The target is an archaeal protein of the DUF424 family, possibly just one domain of it, and the binder is a nanobody. The site of interest combines a helix, the loop after it, and nearby strands and loops from both ends of the target chain.

Target: MISVQFHENVVSLCDSELIGKTFEEGKHFLVVSEIFYRGEEMNKKKVIEVLKNAISINLVGKKTIAIALEEGFIQKKDIIHIQGVPHVQIYAF

Starting nanobody: EVQLVESGGGLVEAGGSLRLSCVASGLTLSDYNLAWFRQVPGQEREFVSHIGEDPGYTYYADSVKGRFTISRDNAKNAMYLQMNELKPDDTAVYYCAARGPGKYRSPRPYSADFWGQGTQVTVSS

Computed backbone of the complex, before any changes:
Amino acid sequence: MISVQFHENVVSLCDSELIGKTFEEGKHFLVVSEIFYRGEEMNKKKVIEVLKNAISINLVGKKTIAIALEEGFIQKKDIIHIQGVPHVQIYAF
Amino acid sequence: EVQLVESGGGLVEAGGSLRLSCVASGLTLSDYNLAWFRQVPGQEREFVSHIGEDPGYTYYADSVKGRFTISRDNAKNAMYLQMNELKPDDTAVYYCAARGPGKYRSPRPYSADFWGQGTQVTVSS
């Protein structure tokens, strides 16, 4: 499942199993905090609807990013990896 | 030919209100995510507000939240920006933009399929 949380200027979408974990590689730090990432659990169809309507997105995890990549919302160059966990941040402003 | 035409700008005293309109021709707005941006000469365009293809998805810049309301009327092929409690810092040219729901999101500048010509908003103290 994918956890989706609506913030003022960004929508976070995260593989639910990653919530609460911290990933570190070199000086890079990915904290998958519950406050930021925990929200409504959504299936693939609903995730696509959310992505179609979002202006800025913050994505964490292989399942979430595979959907966004397959549907054309992001490109491979947007993805960074921290301990093998893919992460995307795209802000329209 | 596709055109987005903004209107409703003008001169208003601080604390006042204006309602901007964006009307499309050659394009069915109901298929698009819509946004307002503004620009002060010599500066980059600044995000103001966004409304999804589904009007339940709305986003606002922190500087305008609580004062501005974005809406759309698909029957009139139009988008609106209600601007209340206007401040001198809101002075800018306001542009409407339309972006297809499946379009790749480039980081910056904001990637839209179509832009309007702009309408001037001037807020006097």

Nothing here is measured in a lab: every structure and every effect on binding is computed. Numbering is sequential along each chain, with no antibody scheme. Each round mutates the template, the best nanobody so far, and is judged against it.

## Round 1: Y104D

Y104 sits in CDR3, the third binding loop. The starting nanobody has no reliable placement on the target, so no contacts can be assigned. How would you characterise the effect of Y104D?

Prediction: Unfavourable; binding suffers. The variant is also unplaced, so contacts offer no explanation. The template stays.

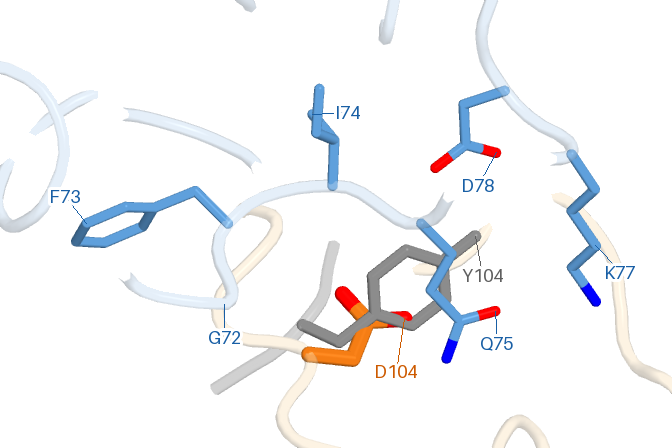
Y104D near target F73 and I74, with the old side chain gray, the new one orange and target residues blue. Here and below, any dashes link polar atoms that lie close in one sampled model; the discussion ignores those that don't recur across predictions.

## Round 2: G52T and R108L

Suppose G52T in CDR2 and R108L in CDR3 are introduced, both at positions without known partners. What happens to binding?

Prediction: It probably weakens. No dependable pose emerges to show why, and both are dropped.

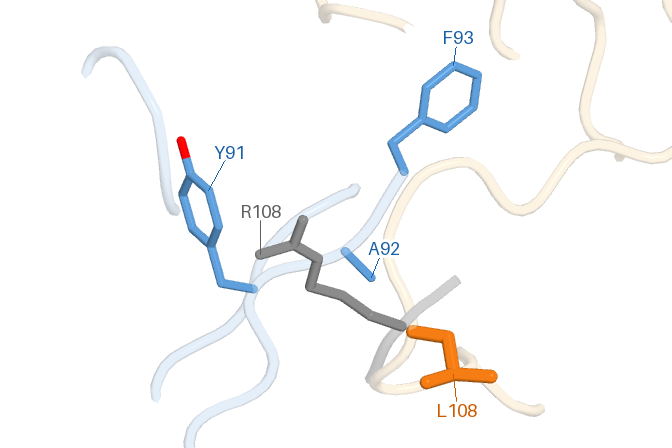
R108L beside target Y91, A92 and F93.

## Round 3: N33P, Y57F and Y104P

These mutations fall in CDR1, CDR2 and CDR3 of the still unplaced template. True or false: variant and template bind about equally?

Prediction: False; the variant binds worse. Prolines restrict the backbone, but with the pose still uncertain no cause can be assigned. None is kept.

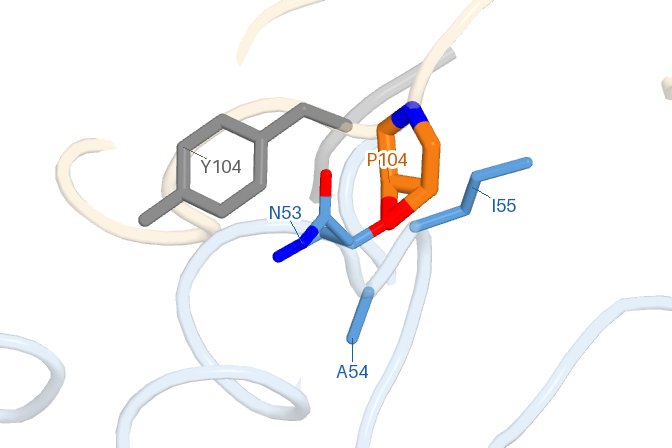
Y104P near target N53, A54 and I55, with the old binder overlaid on the new pose.

## Round 4: Y104F and P107G

Neither CDR3 residue has established contacts. One mutation removes a hydroxyl, and the other frees the backbone. What is your verdict?

Prediction: Favourable; binding goes up greatly, and a confident pose appears. F104 nestles among target L51, A54, I55, I57, F73 and I90, while G107 makes a backbone-to-backbone hydrogen bond with target Y91. A nonpolar ring plausibly suits this greasy pocket, and glycine may help the loop fit, though this round cannot divide the credit. Both enter the template.

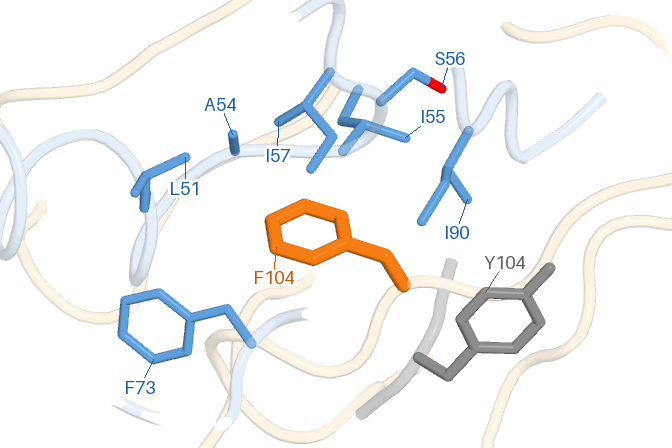
Y104F among target L51, I55, I57, F73 and I90, with the old binder overlaid on the new pose.

## Round 5: N33P and E53R

Binder N33 hydrogen-bonds to the backbone of target K52. Binder E53, in CDR2, forms a salt bridge with that lysine and a backbone hydrogen bond to target N53. What do you anticipate from N33P with E53R?

Prediction: A steep decline, with no reliable pose. Proline cannot offer asparagine's hydrogen bond, and arginine brings like charge toward the lysine. Either could be responsible, and both are dropped.

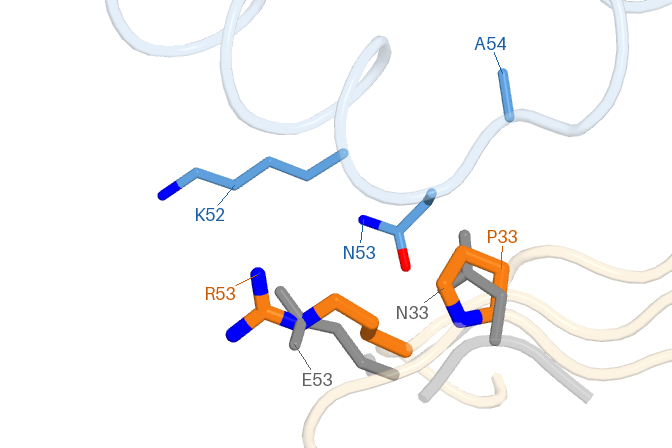
N33P and E53R beside target K52, N53 and A54.

## Round 6: F104T

Binder F104 occupies the target's hydrophobic pocket. How would you characterise F104T?

Prediction: Strongly unfavourable; binding suffers and the pose becomes uncertain. Threonine is probably too small and polar to replace the ring. F104 stays.

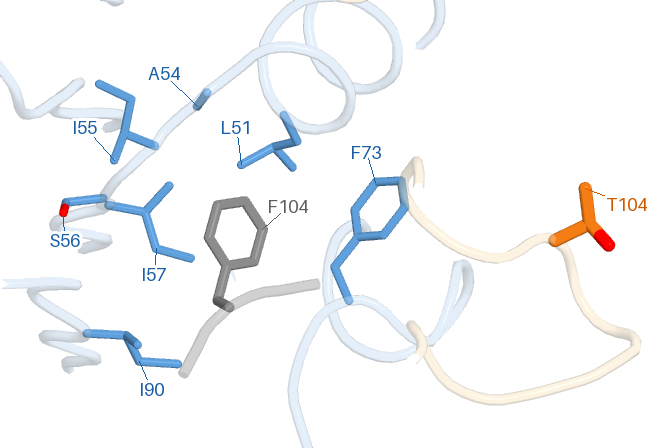
F104T near target I55, I57, F73 and I90, with the variant overlaid on the earlier pose.

## Round 7: E53Q, G102V and G107L

Binder E53 pairs with target K52, while CDR3's G102 and G107 bond backbone to backbone with target K52 and Y91. Suppose all three mutations are made. What happens?

Prediction: Binding probably weakens a great deal. No trustworthy placement remains. Glutamine gives up the charge, and bulk at the glycines may distort the loop, but these effects are not separated. The template stands.

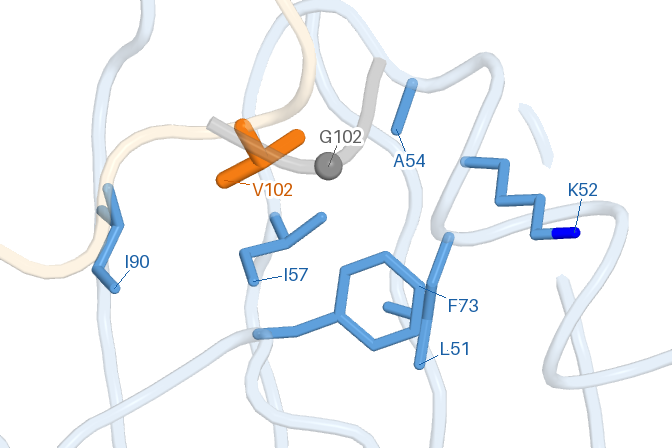
G102V near target L51, K52 and A54.

## Round 8: R105G

R105, in CDR3, only grazes target I90, Y91 and A92. True or false: R105G leaves binding about equal?

Prediction: False; the variant binds far worse and loses its confident pose. Such faint contacts do not explain so large a drop. R105 stays in the template.

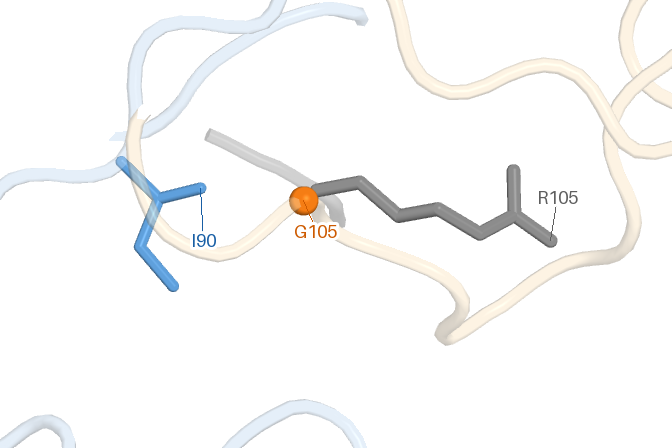
R105G beside target I90.

## Round 9: N33P

Binder N33 hydrogen-bonds to the backbone of target K52. What is your verdict on N33P alone?

Prediction: Unfavourable; binding falls sharply, leaving no settled pose. The lost bond or a stiffened CDR1 could be the cause, and this mutation could by itself account for round 5. It is discarded.

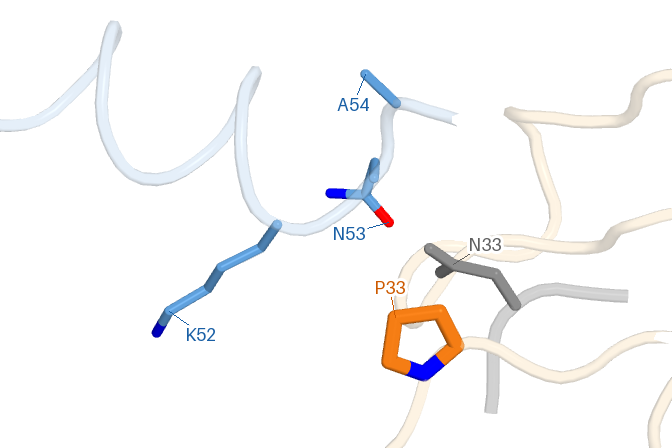
N33P beside target K52, N53 and A54.

## Round 10: E53Y, D54I and R105G

In CDR2, E53 has its salt bridge to target K52, and D54 lies near the like charge of target E49. Binder R105 skims the target around I90. What do you anticipate from this trio?

Prediction: A large improvement. Binder Y53 rests against target K52 and N53, and binder I54 against target E49; both retain backbone hydrogen bonds to target N53. G105 just brushes target I90. Binder Y59 gains target E8, N9 and A54 while leaving F6, and binder F47 and D62 lose contacts with target N9 and E8.

Less repulsion and more packing may outweigh the lost salt bridge. Since R105G alone is unfavourable in round 8, the CDR2 pair likely drives the gain or changes what position 105 needs. All three are carried forward.

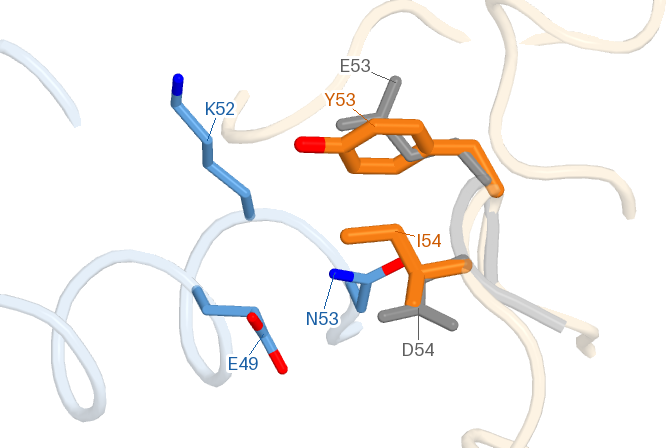
E53Y and D54I beside target E49, K52 and N53.

## Round 11: I54E

Binder I54 lies against target E49, with its backbone bonded to target N53. How would you characterise I54E?

Prediction: Strongly unfavourable; binding suffers. E54 keeps the backbone bond and packs against target N53, but puts negative charge beside target E49 again. Binder Y59 loses target N9, A54 and I55, though some contacts form elsewhere. Repulsion is the likely cause, supporting that reading of round 10. I54 stays.

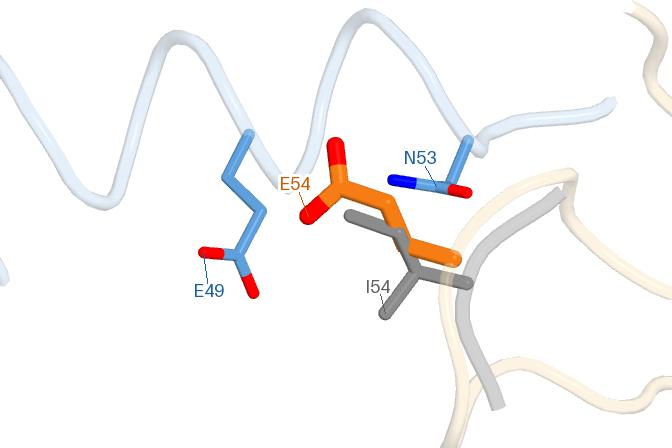
I54E beside target E49 and N53.

## Round 12: S111T

S111, in CDR3, makes no lasting contact with the target. Suppose S111T is introduced. What happens?

Prediction: Binding likely improves. T111 makes no lasting contact either, so the interface does not explain the gain; its branched side chain might steady the loop. It joins the template.

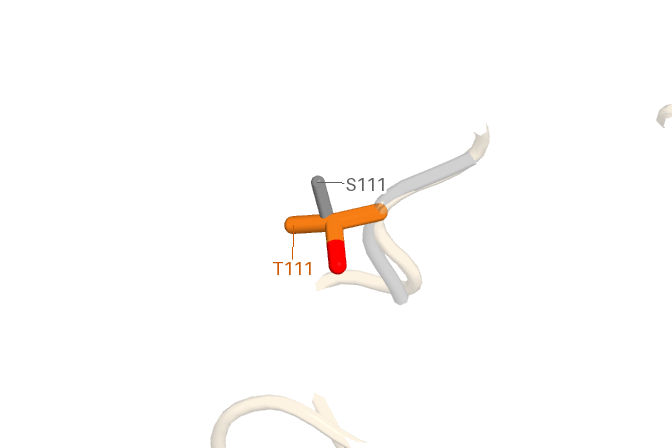
S111T, with no target residue near enough to draw.

## Round 13: F104Y

Binder F104 is surrounded by target A54, I55, I57, F73 and I90. True or false: F104Y binds about as well as the template?

Prediction: False; it binds far worse. Tyrosine keeps those neighbours and even hydrogen-bonds to the backbone of target L51. Elsewhere, binder K65 gains a salt bridge with target E8, and binder Y59 loses target V10. Burying the hydroxyl probably costs more than its bond repays, which suggests Y104F matters in round 4. F104 is retained.

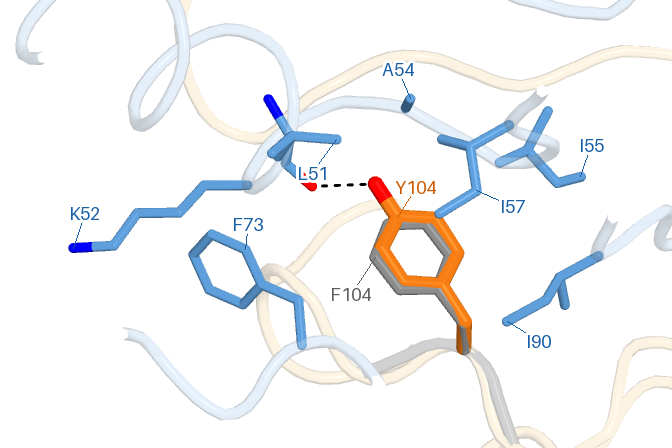
F104Y among target L51, A54, I55, I57, F73 and I90.

## Round 14: G107A and Y110A

In CDR3, G107 now only skims target I90, Y91 and A92, while Y110 leans on target I55. What is your verdict on G107A with Y110A?

Prediction: Unfavourable; binding goes far down. The pose shifts: A107 meets target I74, A110 has no stable partner, and framework and CDR2 contacts rearrange. The missing ring or a less flexible loop could be responsible. Neither is kept.

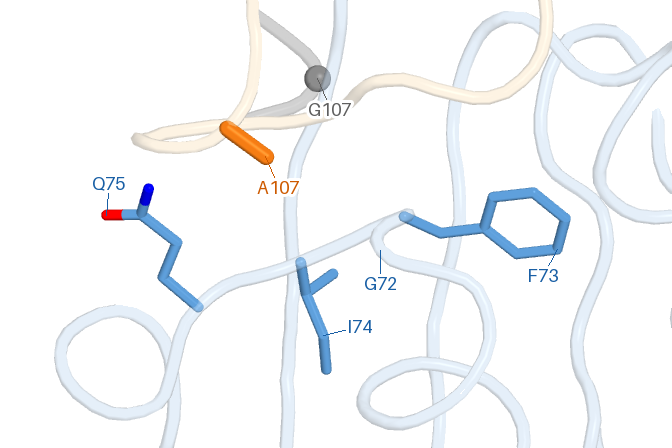
G107A near target F73 and I74, with the old binder overlaid on the new pose.

## Round 15: P101G and F104L

In CDR3, P101 presses against target K52 and F104 fills the pocket. What do you anticipate from P101G with F104L?

Prediction: A large decline, with no dependable pose. Glycine may loosen the loop, and leucine, though nonpolar, may fit less well than a flat ring. Their shares are unknown, and both are dropped.

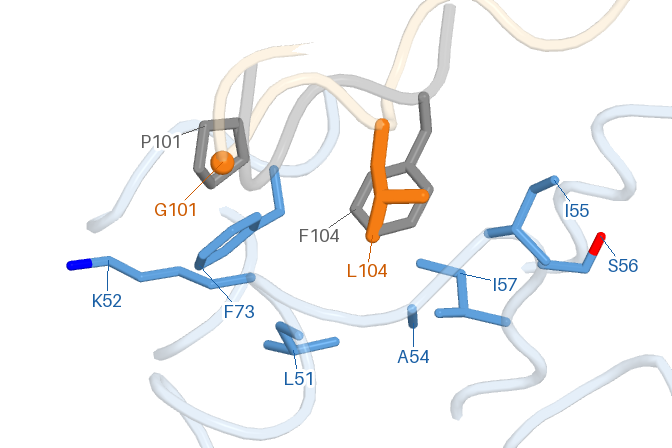
P101G and F104L near target K52, I55, I57 and F73.

## Round 16: I54Y, Y57V and F104S

Binder I54 contacts target E49 and N53. Binder Y57 covers target F6, E49, V50 and N53, hydrogen-bonding to E49, and F104 sits in the pocket. How would you characterise these mutations together?

Prediction: Strongly unfavourable; binding suffers and the placement becomes unreliable. Losing two well-packed rings is a plausible cause, so I54Y cannot be judged separately. The template is unchanged.

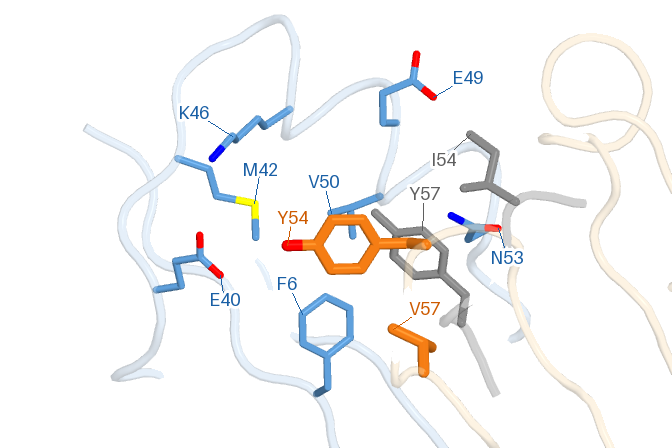
I54Y and Y57V near target F6, E49, V50 and N53.

## Round 17: N33Q

Binder N33 bonds to the backbone of target K52 and touches target N53. Suppose N33Q lengthens it by one carbon. What happens?

Prediction: Binding probably weakens severely, and the confident pose disappears. Together with N33P, this suggests the position needs an amide at just asparagine's reach. N33 stays.

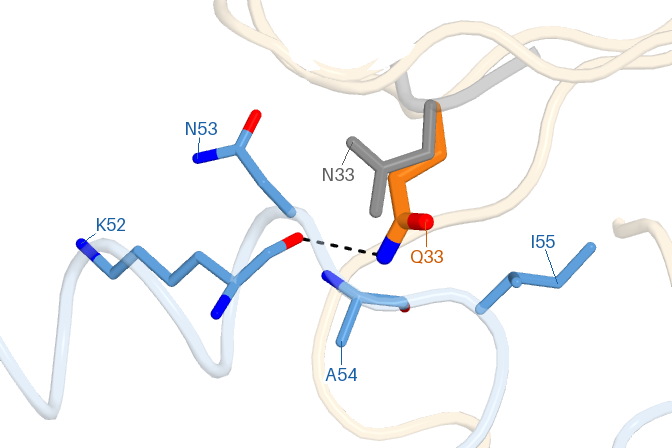
N33Q beside target K52, N53, A54 and I55.

## What the target wants

The best design is the round 12 template, carrying E53Y, D54I, Y104F, R105G, P107G and S111T. It has a confident modelled interface and is predicted to bind far better than the start.

Final nanobody: EVQLVESGGGLVEAGGSLRLSCVASGLTLSDYNLAWFRQVPGQEREFVSHIGYIPGYTYYADSVKGRFTISRDNAKNAMYLQMNELKPDDTAVYYCAARGPGKFGSGRPYTADFWGQGTQVTVSS

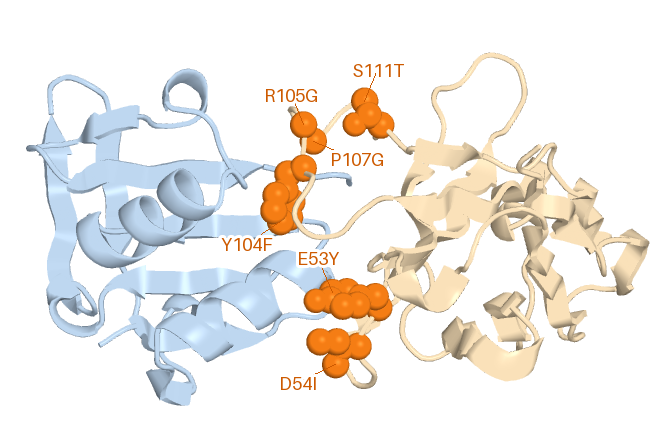
The final complex, with the target pale blue, the binder pale orange and side chains that differ from the start as orange spheres.

The predictions favor phenylalanine at binder position 104, in the pocket of target A54, I55, I57, F73 and I90. Along the target helix, they favor asparagine at binder 33, bonded to the K52 backbone, and an uncharged residue such as isoleucine at binder 54, beside E49. Threonine at binder 111 helps without touching the target.

Other modelled supports are not tested singly. Binder Y53, P101 and G102 meet target K52, Y57 covers the helix, and Y59 and Y60 engage the loop around target E8. Binder F37, F47, H50 and Y110 gather on target I55, and R108 holds target F93.

The predictions argue against small or polar residues at binder 104, even tyrosine, against negative charge at 54, and against proline or a longer amide at 33. Glycines at binder 102 and 107 look prudent to keep, while glycine at 105 is favored only in company with the CDR2 mutations.